The target is an HTH HARE-type domain-containing protein from Acidimicrobiales.

Target sequence (residues cited without a prefix): MEPMPIRGLLLRRAVLGVLLRERGSMTVAEVVSELHARGVTTSAATHKPPNAVVADLLGYQVRIGRVVRIRRGVYSAMPAAFSRTTKWRCLHWQDGLPTSHEF

Starting antibody Fv (heavy chain H: and light chain L:, each numbered sequentially): VH: QVHLVQSGSELKKPGASVKVSCKASGYGSTVKFIKWVRQAPGQGLEWMGWINPEAGITAYAQGFTGRFVFSLDTSVDTAFLEISSLKTEDTGIYYCATSLPQDDSDGIEYNFNLAVWGRGTLVTVSS VL: QSVLTQPPSASGTPGQSVNISCSGSSSNIGVFGVYWYQQLPGTAPKLLIYRNNERPSGVPDRFSGSKSDTSASLAISGLRSEDEADYYCATVDLKILDLLFGGGTKLTVL

The predicted pose of the binder on its target:
């Protein structure tokens, strides 16, 4: 079964949710692998591979303070920078996926 | 140049509240994080956490997750620290600080660089 | 608890060199850059060294920094009376993902 492409807010929540569940840090490749294991991937509309899309997303999250870059390509969520509501939404990102019975 | 201008000294009784201000001025008022540091009398520097002015996101250090609130008024480029239910052990100088936008493209220590400091606001809590 | 330990005091005479140590662990100093702050009496702290050994504009080159896996050092050469101040090391700790300050070192110039 091919992974479903996701983008925008849903992709952001998925990436952040994956990091929040991890008790340590993750590489970009590990984040992408976890997304694929959950049946999703990044949108091809940007013509970038999934690793590049996730890396760009994480770079912005570092600039706003929700993610810390431990070293090149290795990231950890900063749970103290999430409201309870935002953290819950990220951890439950799969609830936002459409069902497979659609057209 | 970025300058941080802090409000004047405060004298309060236990149980009261205080709100101190930190205004960013000068060119480049697009500072990324306003950081807060406390220094009790005769003591060292104590990290309190930060607020991101652009996104309004906050992070509080352990020990500062209760009575301490960071906030913003972006219309006047001013960050605030509010301390409620003041205790005598809250007595100290409260500094705001920020980084400058420069060679921090990696962002690894971006949240924690304290390149520019305000002069501090003395808060005295006594009965 | 994660802690950066500094000697509470240090001293030297004008013209000499002094080193101020900062002892931490492989989960902080060993991972992240070390910062040094100078606090002159009655003033706000000032950034003196960032990313282990880099100086902001206006900081003279007689201030230098270095580190190993678990410790950092601030070296001050050509010591002057105006260097009499409190000095703080700081770094991020991987375990708490937050900033640590050392306890500070009071430098006296005799």
């Amino acid at each position: 079964m091919e992974p479903m492409p996701i983008r925008g807010l849903l992709l952001r929540r998925a990436v952040l949710g994956v990091l929040l569940r991890e008790r340590g840090s993750m590489t970009v490749a590990e984040v992408v692998s976890e997304l694929h294991a959950r049946g999703v991937t990044t949108s091809a509309a940007t013509h970038k591979p999934p690793n590049a899309v996730v890396a760009d997303l994480l770079g912005y999250q570092v600039r706003i303070g929700r993610v810390v870059r431990i070293r090149r390509g290795v990231y950890s969520a900063m749970p103290a920078a999430f409201s309870r509501t935002t953290k819950w939404r990220c951890l439950h990102w799969q609830d936002g996926l459409p069902t497979s019975h659609e057209f | 140049q970025v300058h941080l201008v802090q409000s004047g000294s405060e004298l309060k009784k236990p149980g009261a509240s205080v709100k101190v201000s930190c205004k960013a001025s000068g060119y480049g008022s697009t500072v990324k994080f306003i950081k807060w540091v406390r220094q009790a009398p005769g003591q060292g520097l104590e990290w309190m956490g930060w607020i991101n002015p652009e996104a309004g996101i906050t992070a509080y250090a352990q020990g500062f997750t209760g009575r301490f609130v960071f906030s913003l008024d972006t219309s006047v480029d001013t960050a605030f620290l509010e301390i409620s239910s003041l205790k005598t052990e809250d007595t100290g100088i409260y500094y705001c600080a920020t980084s400058l936008p420069q060679d921090d493209s990696d962002g690894i220590e971006y949240n924690f660089n304290l390149a520019v400091w305000g002069r501090g606001t003395l808060v005295t809590v006594s009965s | 608890q994660s802690v950066l330990t500094q000697p509470p005091s240090a001293s030297g005479t004008p013209g000499q060199s002094v080193n101020i140590s900062c002892s931490g662990s492989s989960s902080n100093i060993g991972v992240f850059g070390v910062y040094w702050y100078q606090q002159l009496p009655g003033t706000a702290p000032k950034l003196l060294i960032y990313r282990n050994n880099e100086r902001p504009s206006g900081v003279p080159d007689r201030f230098s920094g270095s580190k190993s896996d678990t410790s950092a050092s601030l070296a001050i050469s050509g010591l002057r009376s105006e260097d009499e101040a409190d000095y703080y090391c700081a770094t991020v700790d991987l375990k708490i993902l937050d900033l640590l300050f050392g306890g500070g070192t009071k430098l006296t110039v005799l």

Every structure and binding change here is a computational prediction, not an experimental observation.

## Design 1

Problem: In CDR-L3, L:Leu97 only grazes the target's Ile70, Ser76, Ala77 and Met78. Is predicted binding preserved in the L:p.Leu97Ile variant?

Solution: Yes, essentially preserved. Isoleucine rests against Val68 and Met78, but trading one hydrophobic isomer for another brings no clear advantage. The starting design remains the parent sequence, the best so far and the basis for the next mutation.

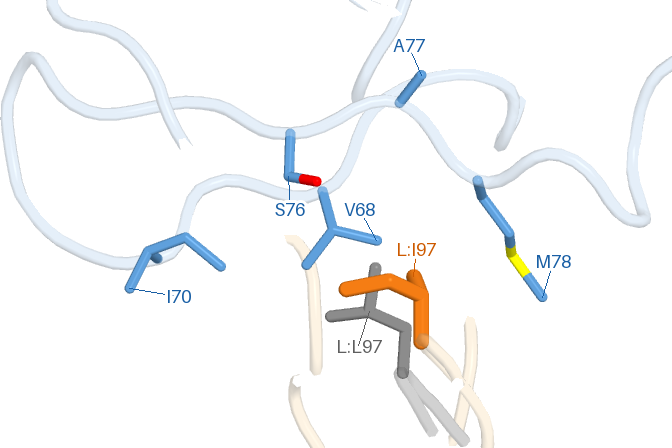
L:p.Leu97Ile near target Val68, Ile70 and Met78, with the old side chain gray, the new one orange and target residues blue. Throughout, dashed lines are the polar contacts of just the one model drawn; the discussion ignores those that don't recur across predictions.

## Design 2

Problem: H:Phe33 in CDR-H1 lies against Arg63, Ile64 and Gly65. H:Asn52 in CDR-H2 touches Ile64 and hydrogen-bonds to its backbone. Hypothetically, would H:p.Phe33Arg/p.Asn52Trp make predicted binding worse or better?

Solution: Far worse, with no reliable placement on the target. Arginine brings positive charge near Arg63, and tryptophan may be too bulky for the asparagine's spot. Either could be responsible, and neither is kept.

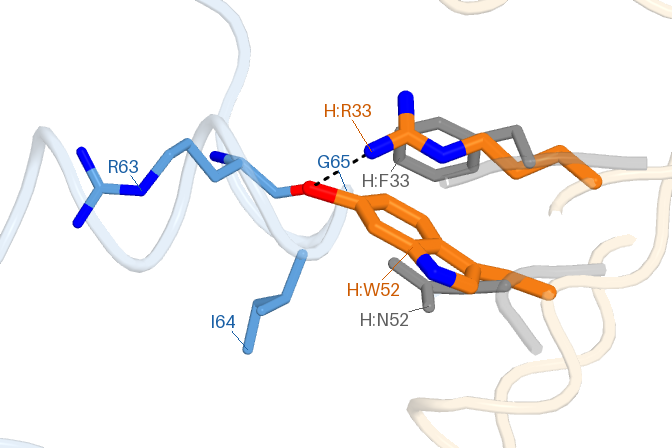
H:p.Phe33Arg/p.Asn52Trp with target Arg63, Ile64 and Gly65.

## Design 3

Problem: H:Thr58 in CDR-H2 brushes Ala80 and Ala81, while H:Tyr110 in CDR-H3 leans on Arg63. Does H:p.Thr58Leu/p.Tyr110Ile make the modelled binder stickier?

Solution: No, much less sticky, and its bound position becomes uncertain. Losing the aromatic ring beside Arg63 may matter, as may replacing a threonine suited to an extended backbone, but the effects cannot be separated. The parent sequence stays.

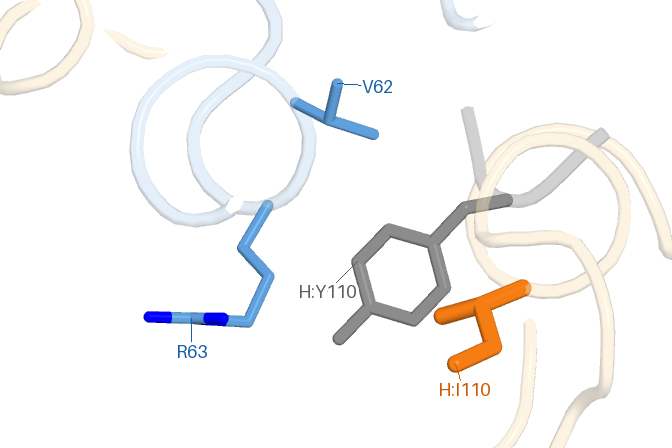
H:p.Tyr110Ile, laid onto the parent's pose, with target Val62 and Arg63.

## Design 4

Problem: H:Asn52 offers a small polar amide to the backbone of Ile64. Might H:p.Asn52Ile, on its own, be expected to bind more poorly?

Solution: Yes, far poorer binding is expected, and no dependable complex emerges. Isoleucine is similar in size but branched and unable to hydrogen-bond through its side chain. The end of this target helix seems to need a compact polar neighbour, so asparagine stays.

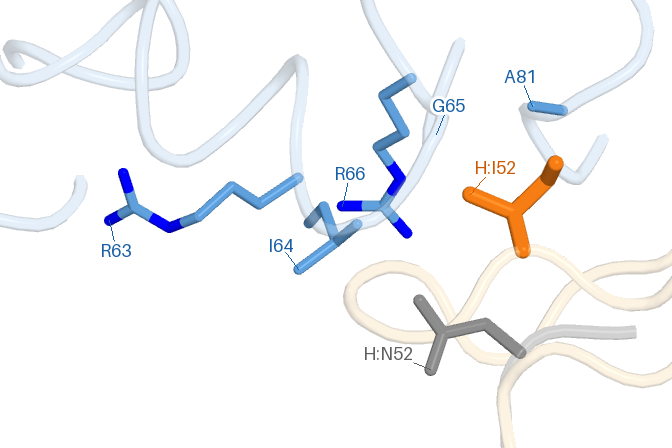
H:p.Asn52Ile, laid onto the parent's pose, with target Arg63, Ile64, Gly65, Arg66 and Ala81.

## Design 5

Problem: H:Asn52 meets Ile64, and H:Tyr110 meets Arg63. Should I expect H:p.Asn52Tyr/p.Tyr110Asp to boost binding?

Solution: No, expect a steep decline, again without a trustworthy pose. Aspartate could in principle pair with Arg63, but no such bond is established. Tyrosine's poor fit at H:52 would agree with the earlier replacements there, although this pair cannot prove it. Both mutations are dropped.

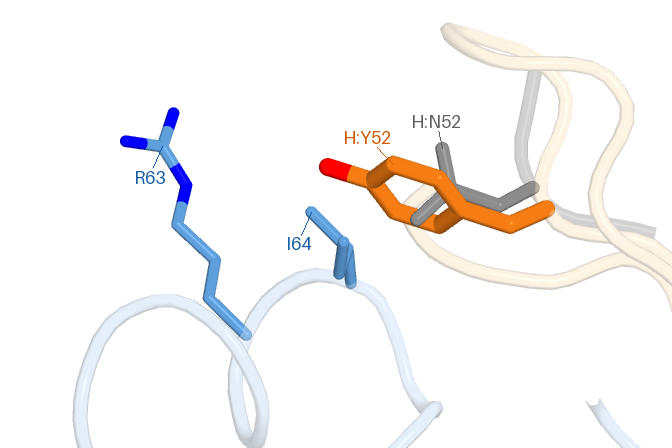
H:p.Asn52Tyr with target Arg63 and Ile64.

## Design 6

Problem: L:Val31 in CDR-L1 makes only glancing contact with Ile70, on a target strand. Any predicted binding penalty from L:p.Val31Pro?

Solution: None; it's a bonus. Proline settles against Ile70, H:Asp106 gains a salt bridge with Arg69, and L:Leu97 engages Met78. L:Phe32 loses its Ile70 contact and H:Asn52 its hydrogen bond to Ile64. The rigid ring may steady the loop while giving Ile70 a nonpolar partner. This becomes the parent sequence.

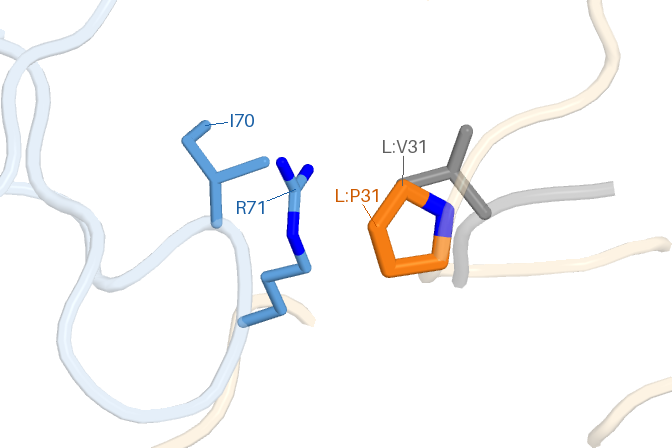
L:p.Val31Pro with target Ile70 and Arg71.

## Design 7

Problem: H:Ala55 in CDR-H2 rests against Ile64. Is predicted binding preserved in the H:p.Ala55Ser variant?

Solution: Preserved and improved. Serine keeps that contact and adds a hydrogen bond to the Ile64 backbone. H:Asn52 trades its packing against Ile64 for a restored backbone bond, and H:Tyr110 bonds to the Arg63 backbone. A small hydroxyl probably suits the exposed backbone at the helix end. The mutation joins the parent sequence.

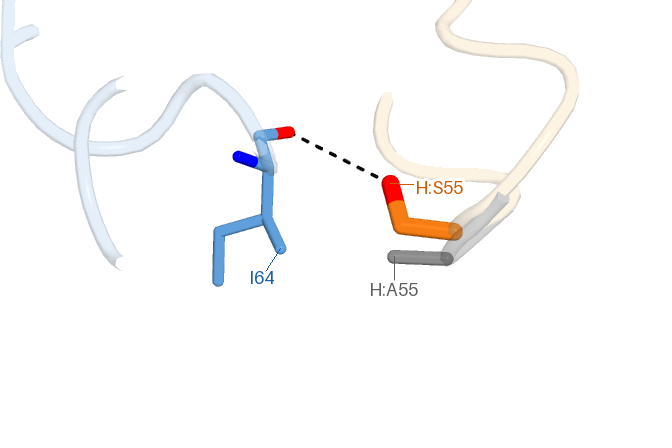
H:p.Ala55Ser with target Ile64.

## Design 8

Problem: H:Thr58 lies just within reach of Ala80 and Ala81. Hypothetically, would H:p.Thr58Pro make predicted binding worse or better?

Solution: Much worse, with no settled binding position. So light a contact hardly explains this. Proline lacks a backbone NH and may distort the stretch carrying H:Ile57 and H:Ala59, which both touch the target. Threonine is retained.

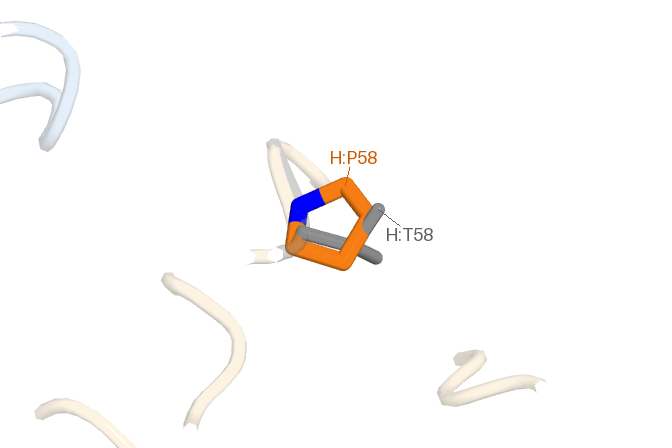
H:p.Thr58Pro, with no target residue close enough to draw.

## Design 9

Problem: H:Phe33 now sits against Gly65, in a target loop. Does H:p.Phe33Tyr make the modelled binder stickier?

Solution: No, far less sticky. Tyrosine hydrogen-bonds to the backbones of Arg63 and Gly65, but the ring's packing against Gly65 goes, as do the H:Tyr110 bond to Arg63 and the L:Leu97 contact with Met78. Making room for the hydroxyl may shift the whole interface, so new hydrogen bonds need not mean progress. Phenylalanine stays.

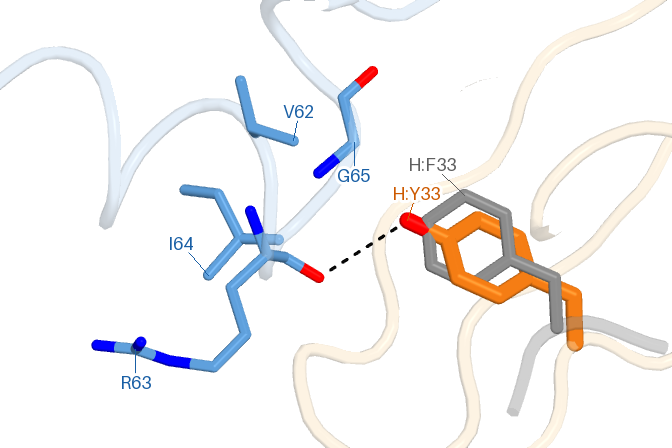
H:p.Phe33Tyr with target Val62, Arg63, Ile64 and Gly65.

## Design 10

Problem: L:Gly33 in CDR-L1 has no lasting target contact. Might L:p.Gly33Ser be expected to bind more poorly?

Solution: Yes, poorer binding is expected. Serine makes no steady contact either, yet H:Trp50 loses Met78, and H:Ser55 and H:Tyr110 lose their bonds to the target backbone. The effect looks indirect, perhaps because the loop needs glycine's flexibility or small size. The parent sequence is unchanged.

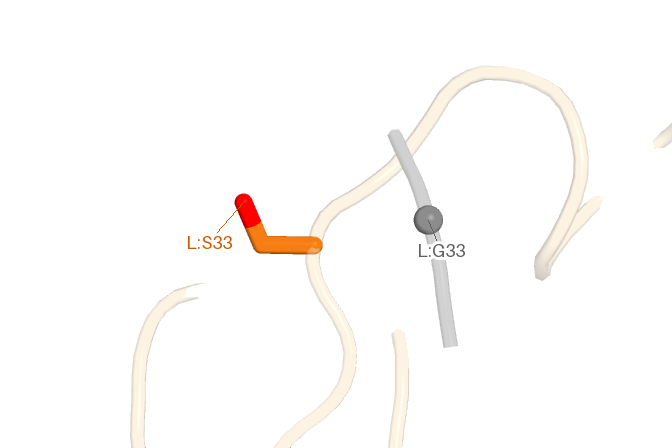
L:p.Gly33Ser, with no target residue close enough to draw.

## Design 11

Problem: In the current parent sequence, L:Leu97 nestles against Met78. Should I expect L:p.Leu97Ile to boost binding here?

Solution: No, expect a large decline. Isoleucine touches Val68 and Met78, and L:Phe32 also reaches Val68. However, H:Ile108 loses both Val68 and its backbone bond with Arg69, and H:Ser55 loses its bond to Ile64. The light chain may be crowding out CDR-H3. A swap that was neutral in Design 1 is costly in this background, and leucine stays.

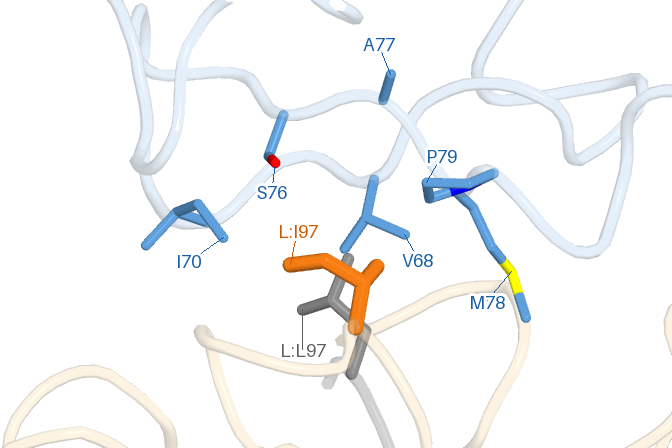
L:p.Leu97Ile with target Val68, Ile70, Ser76, Ala77, Met78 and Pro79.

## Design 12

Problem: H:Glu54 in CDR-H2 forms a salt bridge with Arg63, and L:Phe32 in CDR-L1 touches Ile70 in the current parent sequence. Any predicted binding penalty from H:p.Glu54Asp/L:p.Phe32Arg?

Solution: Yes, a heavy penalty. Aspartate, one carbon shorter, apparently cannot reach Arg63, while arginine swaps nonpolar contact for a bond to the Ile70 backbone. H:Ser55 lets go of Ile64, and H:Trp50 of Met78. Neither mutation can be blamed alone, and both are discarded.

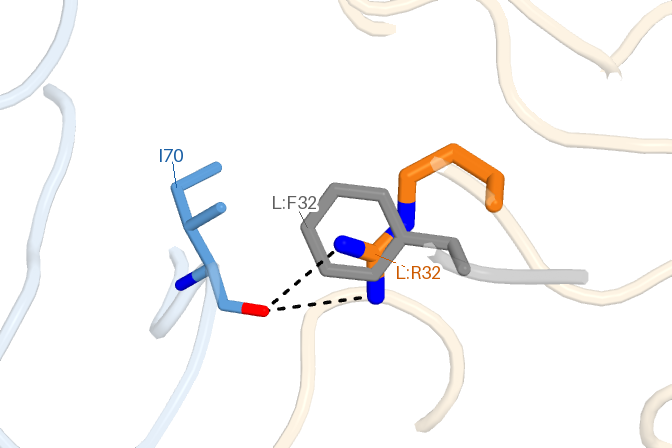
L:p.Phe32Arg with target Ile70.

## Design 13

Problem: H:Phe112 in CDR-H3 presses against Met78. Is predicted binding preserved in the H:p.Phe112Leu variant?

Solution: No, it's sharply reduced, and the binder cannot be placed with confidence. Leucine is hydrophobic too, but lacks the broad aromatic face that pairs well with methionine's sulfur. Size and shape probably both count here, so phenylalanine remains.

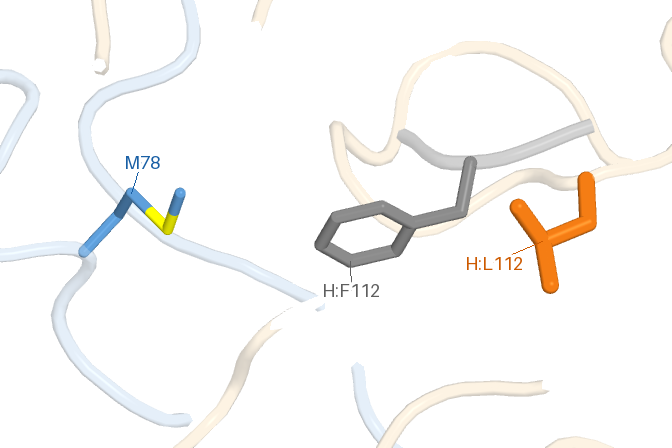
H:p.Phe112Leu, laid onto the parent's pose, with target Met78.

## Design 14

Problem: H:Ser55 touches Ile64 and hydrogen-bonds to its backbone. Hypothetically, would H:p.Ser55Gly make predicted binding worse or better?

Solution: Far worse. Glycine holds no steady contact, and H:Trp50 loses Met78, although H:Phe33 and H:Asn52 move against Ile64. Together with Design 7, this suggests that alanine supplies packing, serine adds a bond, and glycine offers neither. Serine stays.

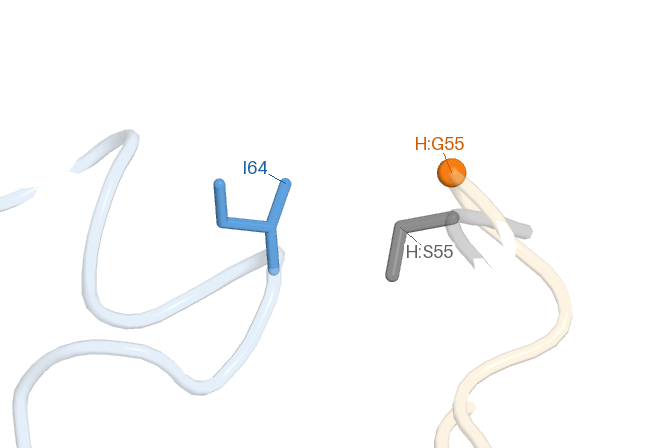
H:p.Ser55Gly with target Ile64.

## Design 15

Problem: Neither H:Ala115 in CDR-H3 nor L:Asn53 in CDR-L2 consistently touches the target. Does H:p.Ala115Gly/L:p.Asn53Asp make the modelled binder stickier?

Solution: No, less sticky. The new residues also stay out of steady contact, while H:Ser55 and H:Tyr110 lose their bonds to the Ile64 and Arg63 backbones. The contacts do not reveal which mutation causes this, or how. Neither is carried forward.

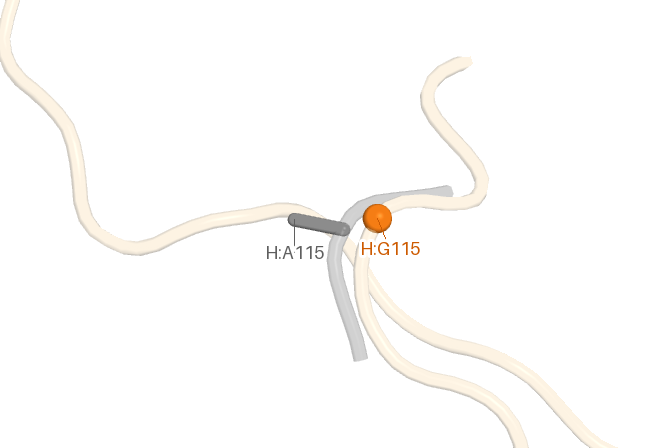
H:p.Ala115Gly, with no target residue close enough to draw.

## Design 16

Problem: H:Pro53 in CDR-H2 has no stable target contact, and H:Gly107 in CDR-H3 skims Arg69 and Ile70. Might H:p.Pro53Val/p.Gly107Thr be expected to bind more poorly?

Solution: No; it should bind better. Valine makes no steady contact and threonine only brushes Arg69. H:Asn52 regains its packing against Ile64, while H:Tyr110 leaves Val62 and Arg63. These contacts do not explain the gain, though altered loop shape might. Both mutations enter the parent sequence, with neither credited alone.

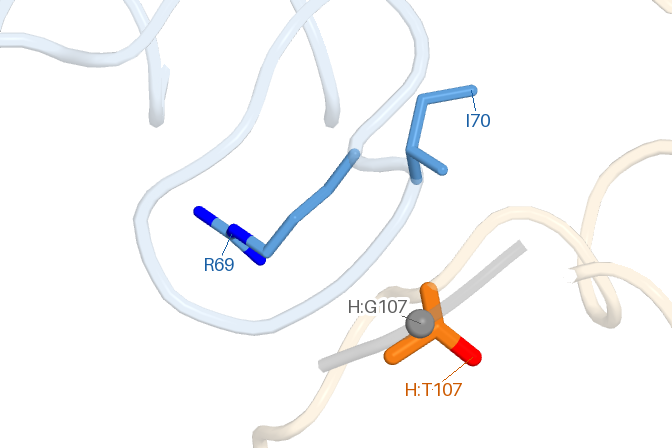
H:p.Gly107Thr with target Arg69 and Ile70.

## Design 17

Problem: H:Ile108 in CDR-H3 lies against Val68 and makes a backbone-to-backbone hydrogen bond with Arg69. Should I expect H:p.Ile108Thr to boost binding?

Solution: No, expect a large decline. Threonine touches Arg69 but loses Val68 and the backbone bond. H:Asp106 loses its own backbone bond to Arg69 and gains a salt bridge with Arg72. H:Trp50 shifts from Met78 to Ala81, and L:Leu97 leaves Val68. Isoleucine's nonpolar bulk probably holds the loop in register with the target strand, and it is retained.

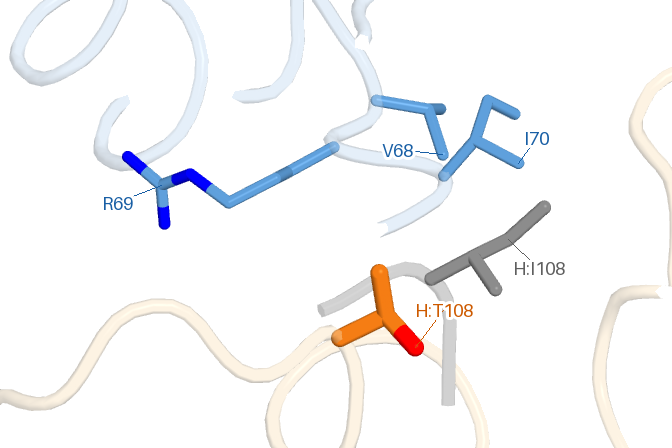
H:p.Ile108Thr with target Val68, Arg69 and Ile70.

## The resulting binder

Design 16 is the best overall, carrying H:p.Pro53Val/p.Ala55Ser/p.Gly107Thr and L:p.Val31Pro. It is predicted to bind far better than the starting design, with a confidently modelled interface.

Final sequence: VH: QVHLVQSGSELKKPGASVKVSCKASGYGSTVKFIKWVRQAPGQGLEWMGWINVESGITAYAQGFTGRFVFSLDTSVDTAFLEISSLKTEDTGIYYCATSLPQDDSDTIEYNFNLAVWGRGTLVTVSS VL: QSVLTQPPSASGTPGQSVNISCSGSSSNIGPFGVYWYQQLPGTAPKLLIYRNNERPSGVPDRFSGSKSDTSASLAISGLRSEDEADYYCATVDLKILDLLFGGGTKLTVL

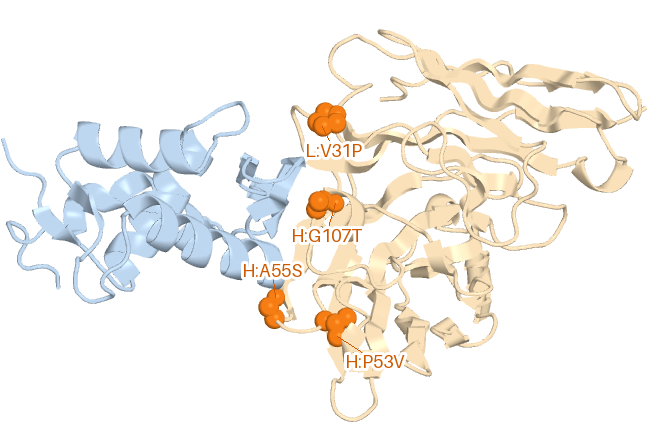
The final complex, with the target pale blue, the binder pale orange and the side chains that differ from the start as orange spheres.

## What this target wants

Around the target's Arg63, Ile64 and Gly65, the predictions favor compact polar residues that meet the backbone: H:Asn52, finally bonded to Arg63, and H:Ser55, bonded to Ile64. H:Glu54 supplies an acid long enough to reach Arg63, and H:Phe33 covers Gly65 with a plain aromatic ring.

At Met78 they favor hydrophobic partners, namely H:Phe112, H:Trp50 and L:Leu97. Along the target strand, H:Ile108 covers Val68 and, with H:Asp106, makes backbone bonds to Arg69, while proline at L:31 improves on valine beside Ile70. H:Ile57 and H:Ala59 complete the contact around Ala81, though neither is varied here.

The predictions argue against bulky or nonpolar residues at H:52, tyrosine at H:33, glycine at H:55, proline at H:58, threonine at H:108 and serine at L:33. Even conservative swaps, such as leucine at H:112 or isoleucine at L:97 in the improved binder, are disfavored. An added contact is a poor trade when it disturbs those already in place.